The binder covered a largely hydrophobic surface of ClpS, the ATP-dependent Clp protease adapter protein from Alphaproteobacteria. This surface combined a helix rich in aromatic side chains, near the start of the target sequence, with a patch of neighbouring strands. All structures and outcomes described here are computed predictions that have not been verified by experiment.

Target sequence: MVNLDEYFPMYFNEKITMSEDENIDVSLATKATPKTKKPKMYKVILLNDDYTPMEFVVHILERYFGTTGSQAYELMMLVHQKGLAVVGVFSHDIAETKVMQVTELAQKHQHPLQCTMEKE

Starting binder: SLEELFNILLSEAKKVIDEKRAEKLAKTMMKYYPRFKRAMEKKYGKGALSEDEIIQKYVDLVRDFLRMMAKILANQ

The binder's second helix lay along the target helix from L4 to I16. Its third helix met the same stretch and reached across to target L47, Q114 and T116.

## Trial 1: M68R

M68R, in the binder's third helix, was predicted to be damaging. The methionine had rested against target Y11 and T116, and with arginine the model found no reliable binding arrangement. A charged group was probably hard to accommodate where a nonpolar chain had bridged the target's helix and strand.

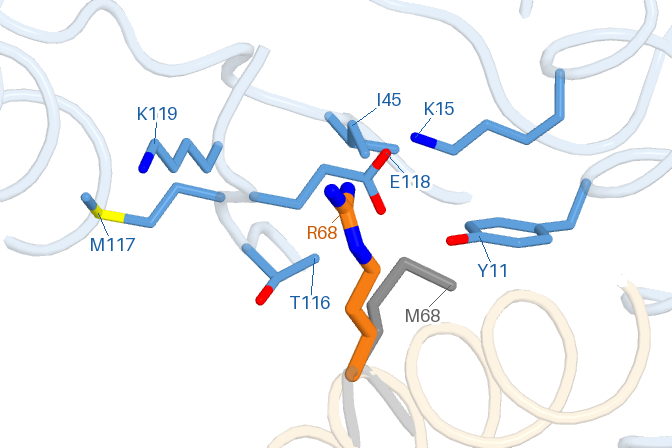
M68R is overlaid on the earlier design's pose near target Y11, T116 and E118, with the old side chain gray, the new one orange and target residues blue. Here and below, any dashes link polar atoms that lie close in one sampled model; the discussion ignores those that don't recur across predictions.

## Trial 2: V62L

V62L, also in the third helix, came out behind in the prediction. Valine had touched target F8, whereas the leucine variant could not be placed with confidence. Both are hydrophobic, so the likely difficulty was fitting a longer side chain beside the ring.

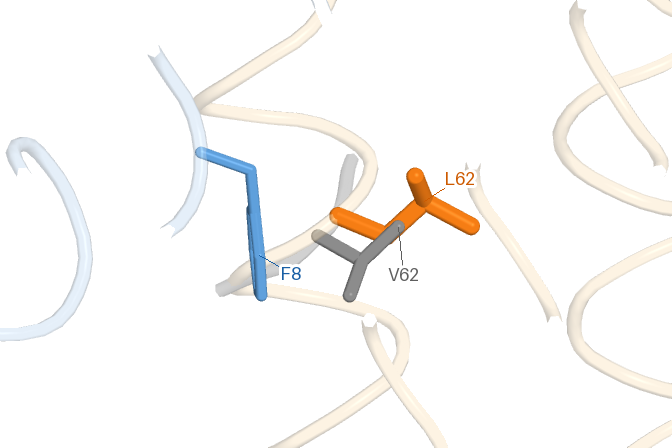
V62L is overlaid on the earlier design's pose beside target F8.

## Trial 3: I72V

For I72V, near the end of the third helix, the predicted effect was positive. Isoleucine had contacted target L47, Q114 and T116; valine kept the latter pair and exchanged L47 for V2. Elsewhere, binder L73 met target L4, and binder D64 came close to the similarly charged target E118. Removing a methyl group may have let the helix settle more comfortably. This variant became the best design so far.

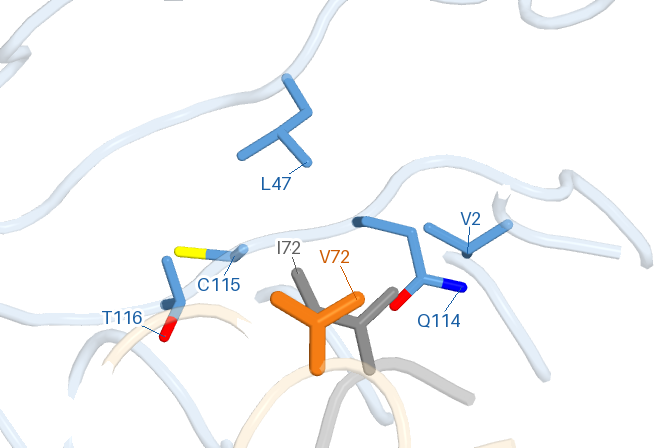
I72V is shown with target V2, L47, Q114 and T116.

## Trial 4: L73G

L73G was predicted to destabilize the complex. This third-helix leucine had leaned on target L4, but glycine made no lasting contact. The binder shifted, its M68 and M69 left target T116 and L47 respectively, and its D64 moved away from target E118. Glycine offers no side chain and tends to loosen helices, either of which could have contributed.

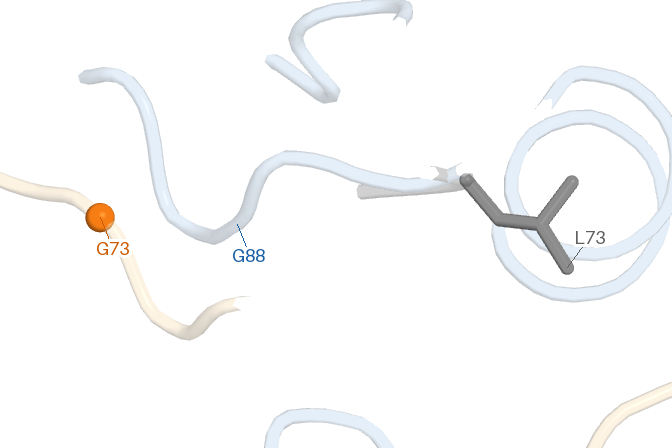
L73G is shown near target G88, with the old binder overlaid on the new pose.

## Trial 5: Y32F

Y32F, in the binder's second helix, was predicted to be tolerated, with essentially no change. Either ring lay against target F8, P9 and F12, suggesting that the tyrosine hydroxyl added little. The best design so far kept its tyrosine.

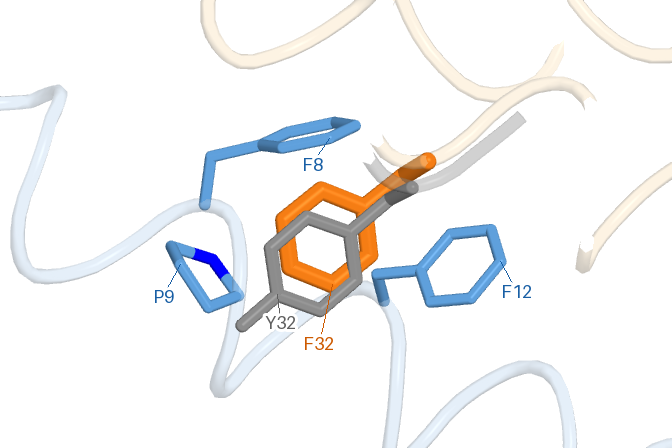
Y32F is shown against target F8, P9 and F12.

## Trial 6: M29K

The predicted effect of M29K was strongly negative. Methionine had reached from the second helix to target F8, and lysine left the binder without a dependable placement. The two side chains are similar in length, which pointed to the cost of bringing a charge into a hydrophobic contact.

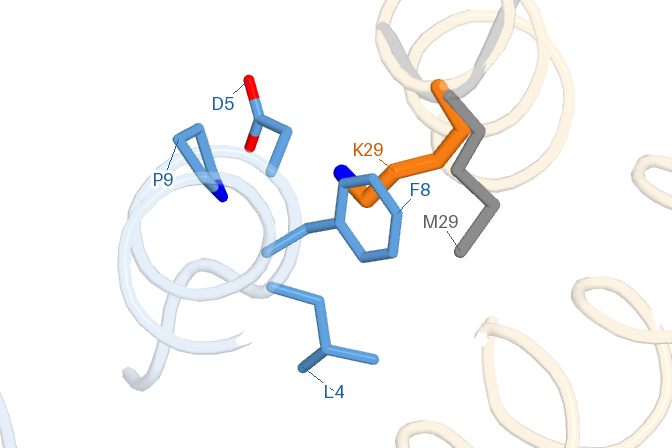
M29K is overlaid on the earlier design's pose near target L4, D5, F8 and P9.

## Trial 7: Y58V

Y58V, in the third helix, came out far behind in the prediction. Tyrosine had met the rings of target F8 and F12, and with valine no convincing complex emerged. A short, branched side chain probably could not fill the space in this aromatic cluster.

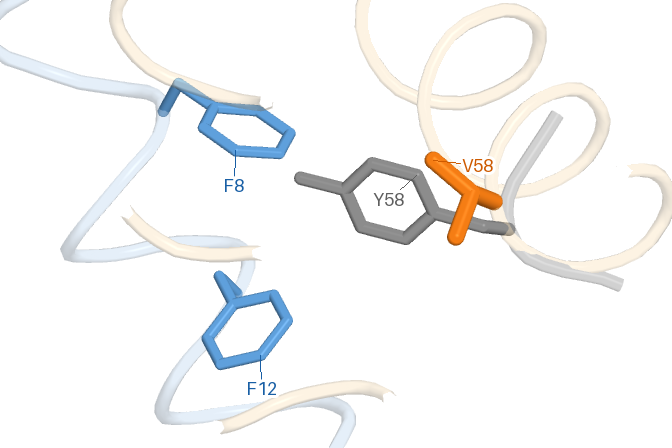
Y58V is overlaid on the earlier design's pose beside target F8 and F12.

## Trial 8: Y32D

Y32D was predicted to be highly advantageous. Aspartate kept tyrosine's contacts with target F8 and F12 but lost P9. Binder R35 gained a hydrogen bond to target N13, and binder K71 came to rest on target M117.

The direct contacts did not explain so large a gain, since a carboxylate is an unlikely partner for aromatic rings. One possibility was that it helped orient R35, a helical turn away. Carrying both I72V and Y32D, this variant became the best design so far.

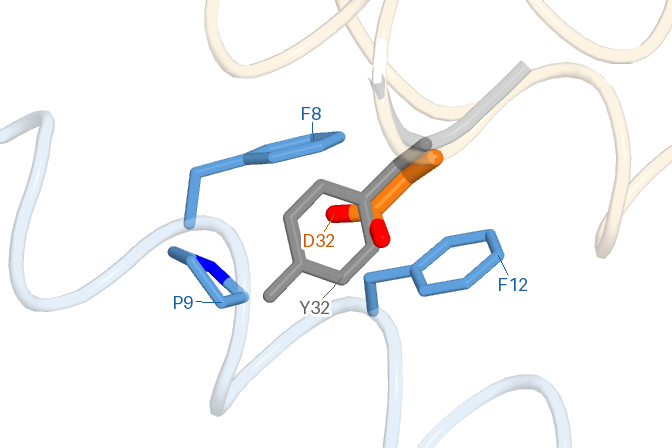
Y32D is shown with target F8, P9 and F12.

## Trial 9: F65Y

F65Y was predicted to destabilize the complex severely. This third-helix phenylalanine had nestled among target L4, Y7, F8 and Y11, and the tyrosine variant had no trustworthy binding position. Such an enclosed site probably lacked either room or a hydrogen-bond partner for the added hydroxyl.

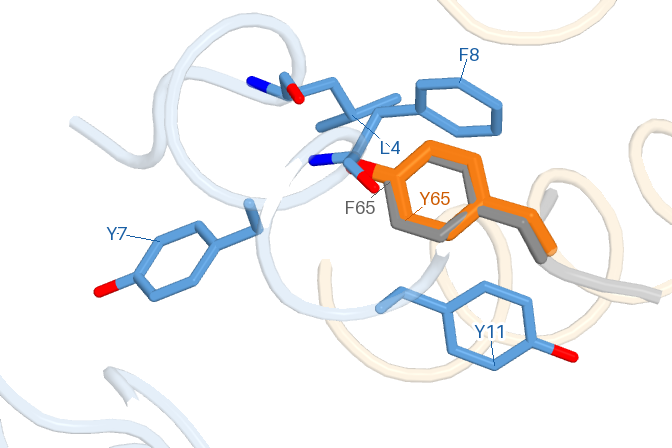
F65Y is overlaid on the earlier design's pose among target L4, Y7, F8 and Y11.

## Trial 10: K71N

With K71N, in the third helix, the predicted effect was negative. Lysine had lain against target M117, while asparagine only grazed target T116. The long hydrocarbon stem of lysine can provide nonpolar contact, and asparagine was probably too short to do the same.

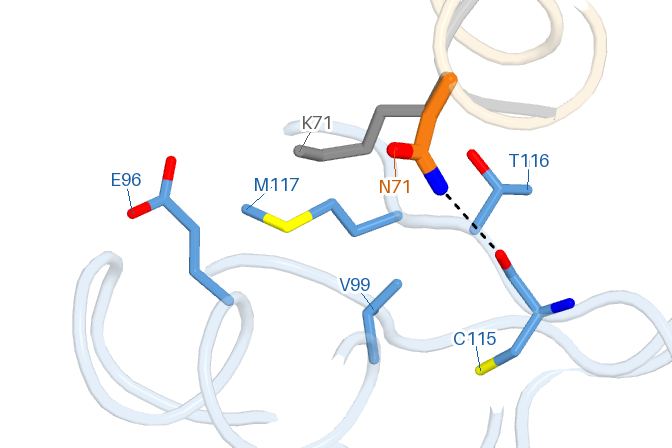
K71N is shown near target E96, T116 and M117.

## Trial 11: D32S

D32S came out well behind in the prediction, a large setback. Aspartate had touched target F8 and F12, but serine reached only F12. A new salt bridge between binder R35 and target E20 did not make up the difference. Being small and polar was evidently not enough to match aspartate here.

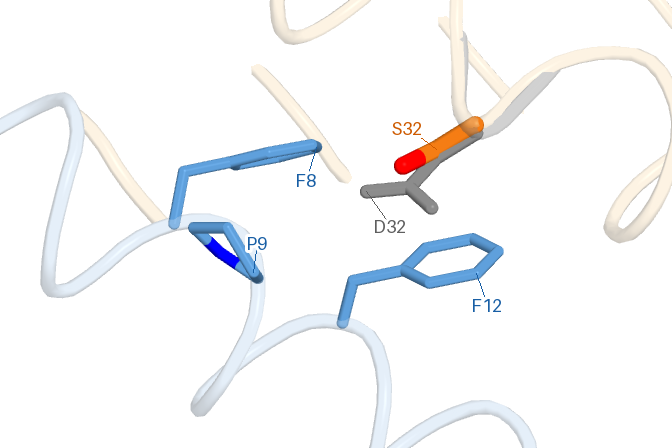
D32S is shown with target F8, P9 and F12.

## Trial 12: F36L

F36L, in the second helix, was predicted to be damaging. Phenylalanine had spanned target F12 and I16, whereas leucine touched F12 alone. Binder K43 gained a hydrogen bond to the backbone of target S19, but this apparently did not compensate for the reduced hydrophobic coverage.

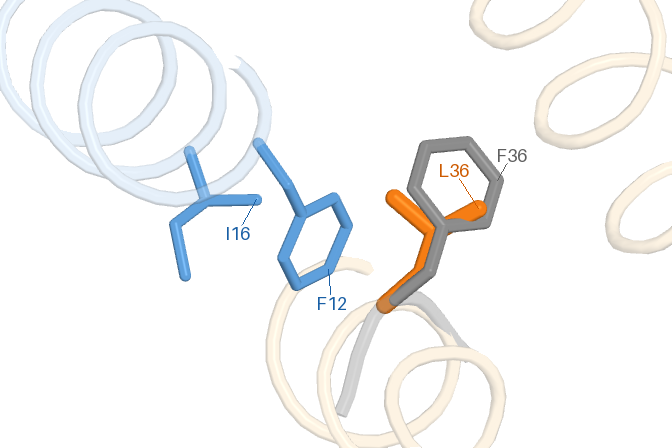
F36L is shown beside target F12 and I16.

## Trial 13: D64Y

The prediction put D64Y far behind. The aspartate, in the third helix, had sat near target E118, another negative charge, yet with tyrosine the model could not settle on a binding arrangement. The contacts did not explain this. The bulky ring may have cost more than any relief from repulsion was worth.

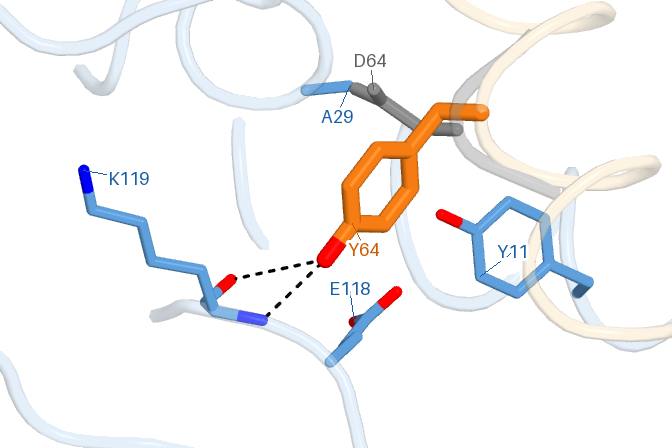
D64Y is shown near target Y11, E118 and K119.

## Trial 14: D32N

D32N had a strongly negative predicted effect. Asparagine touched target F8 and F12 just as aspartate had, so contacts alone gave no explanation. The two are nearly identical in shape, but asparagine is neutral. Together with the serine, tyrosine and phenylalanine results, this suggested that aspartate's advantage came from its charge.

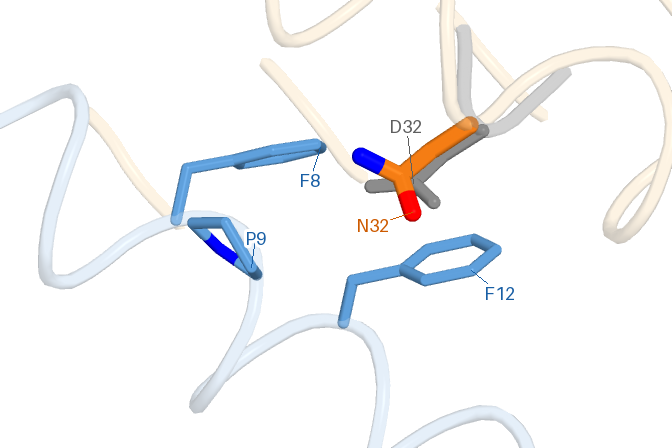
D32N is shown with target F8, P9 and F12.

## Trial 15: N75L

N75L, at the end of the third helix, came out behind in the prediction. Asparagine had brushed target T103, Q107 and Q114, and leucine made similarly faint contact with target V99, T103, Q107 and C115. A hydrophobic side chain probably found too little to bury itself against at this partly polar edge.

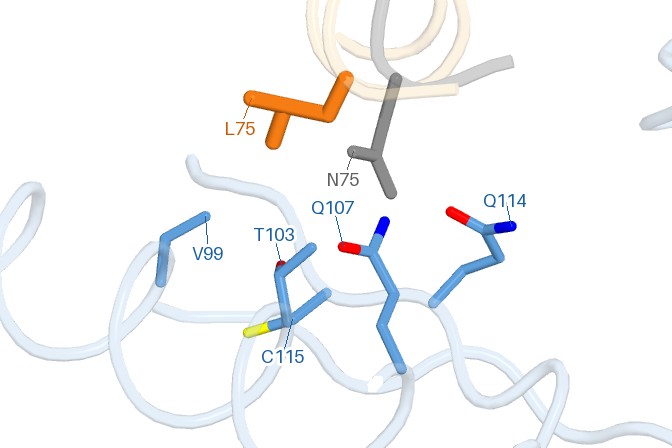
N75L is shown near target V99, T103, Q107, Q114 and C115.

## Trial 16: V72F

V72F was predicted to be very damaging. Valine had fitted against target V2, Q114 and T116, while phenylalanine left the binder's placement uncertain. Since valine had also outperformed isoleucine, the likeliest reading was that this site had little room to spare.

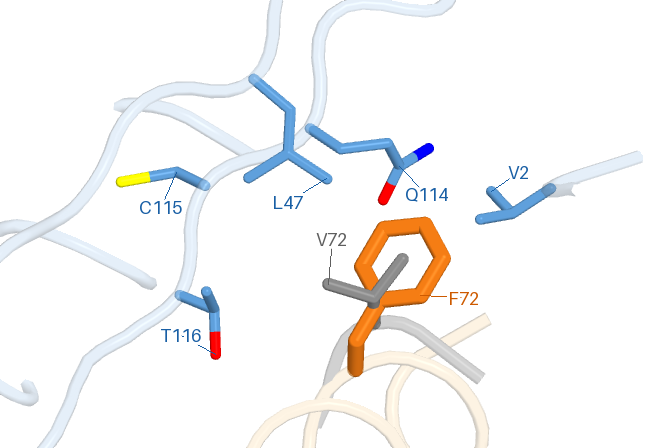
V72F is overlaid on the earlier design's pose near target V2, L47, Q114 and T116.

## Trial 17: K24R

K24R, in the second helix, made no appreciable difference in the prediction. Lysine and arginine each lay against target D5 and formed a salt bridge with it, so either long, positive side chain appeared to serve. Lysine was retained.

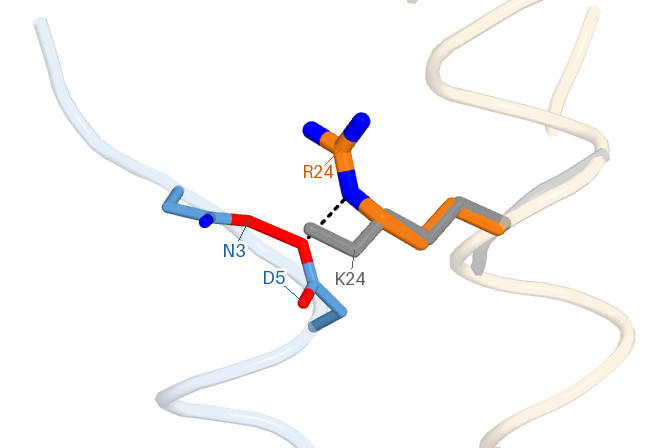
K24R is shown with target N3 and D5.

## Trial 18: N75Q

N75Q was predicted to be tolerated, neither helping nor harming noticeably. Where asparagine had skimmed the surface, the longer glutamine rested on target T103 and formed hydrogen bonds to it and to the backbone of target C115. Binder K43 also met target N23. Exposed hydrogen bonds often just replace bonds to water, which may explain the lack of gain. The replacement was not carried forward.

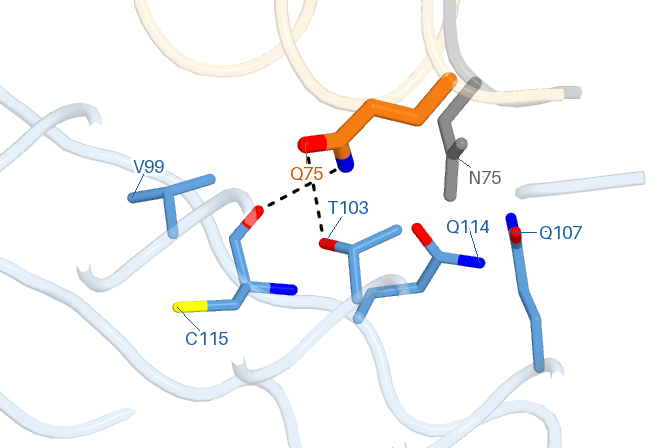
N75Q is shown near target T103, Q107, Q114 and C115.

## The resulting design

The best design overall carried I72V and Y32D. It came out far ahead of the starting binder in the prediction, with a confidently modelled interface.

Final binder: SLEELFNILLSEAKKVIDEKRAEKLAKTMMKDYPRFKRAMEKKYGKGALSEDEIIQKYVDLVRDFLRMMAKVLANQ

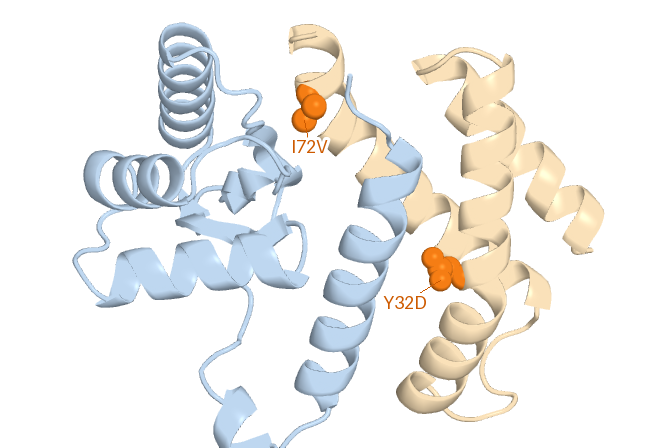
The whole final complex is shown with the target pale blue, the binder pale orange and the side chains that differ from the start as orange spheres.

## What this target wants from a binder

The predictions favored a closely fitted hydrophobic surface around target L4, Y7, F8, Y11, F12 and I16. On the binder, that meant aromatic rings at F36, Y58 and F65, methionines at 29 and 68, a compact valine at 62 and leucine at 73. Toward the target's strands, they favored a small valine at binder position 72 and the long reach of K71 to target M117.

Among the binder's polar positions, aspartate was strongly preferred at 32, probably for its charge, and it also beat tyrosine at 64 despite the nearby target E118. Either lysine or arginine at binder position 24 paired with target D5, and position 75 did better with an amide than with leucine.

The predictions argued against positive charges at binder positions 29 and 68, extra bulk at 62, 64 and 72, a hydroxyl at 65, and smaller side chains at 36, 58, 71 and 73.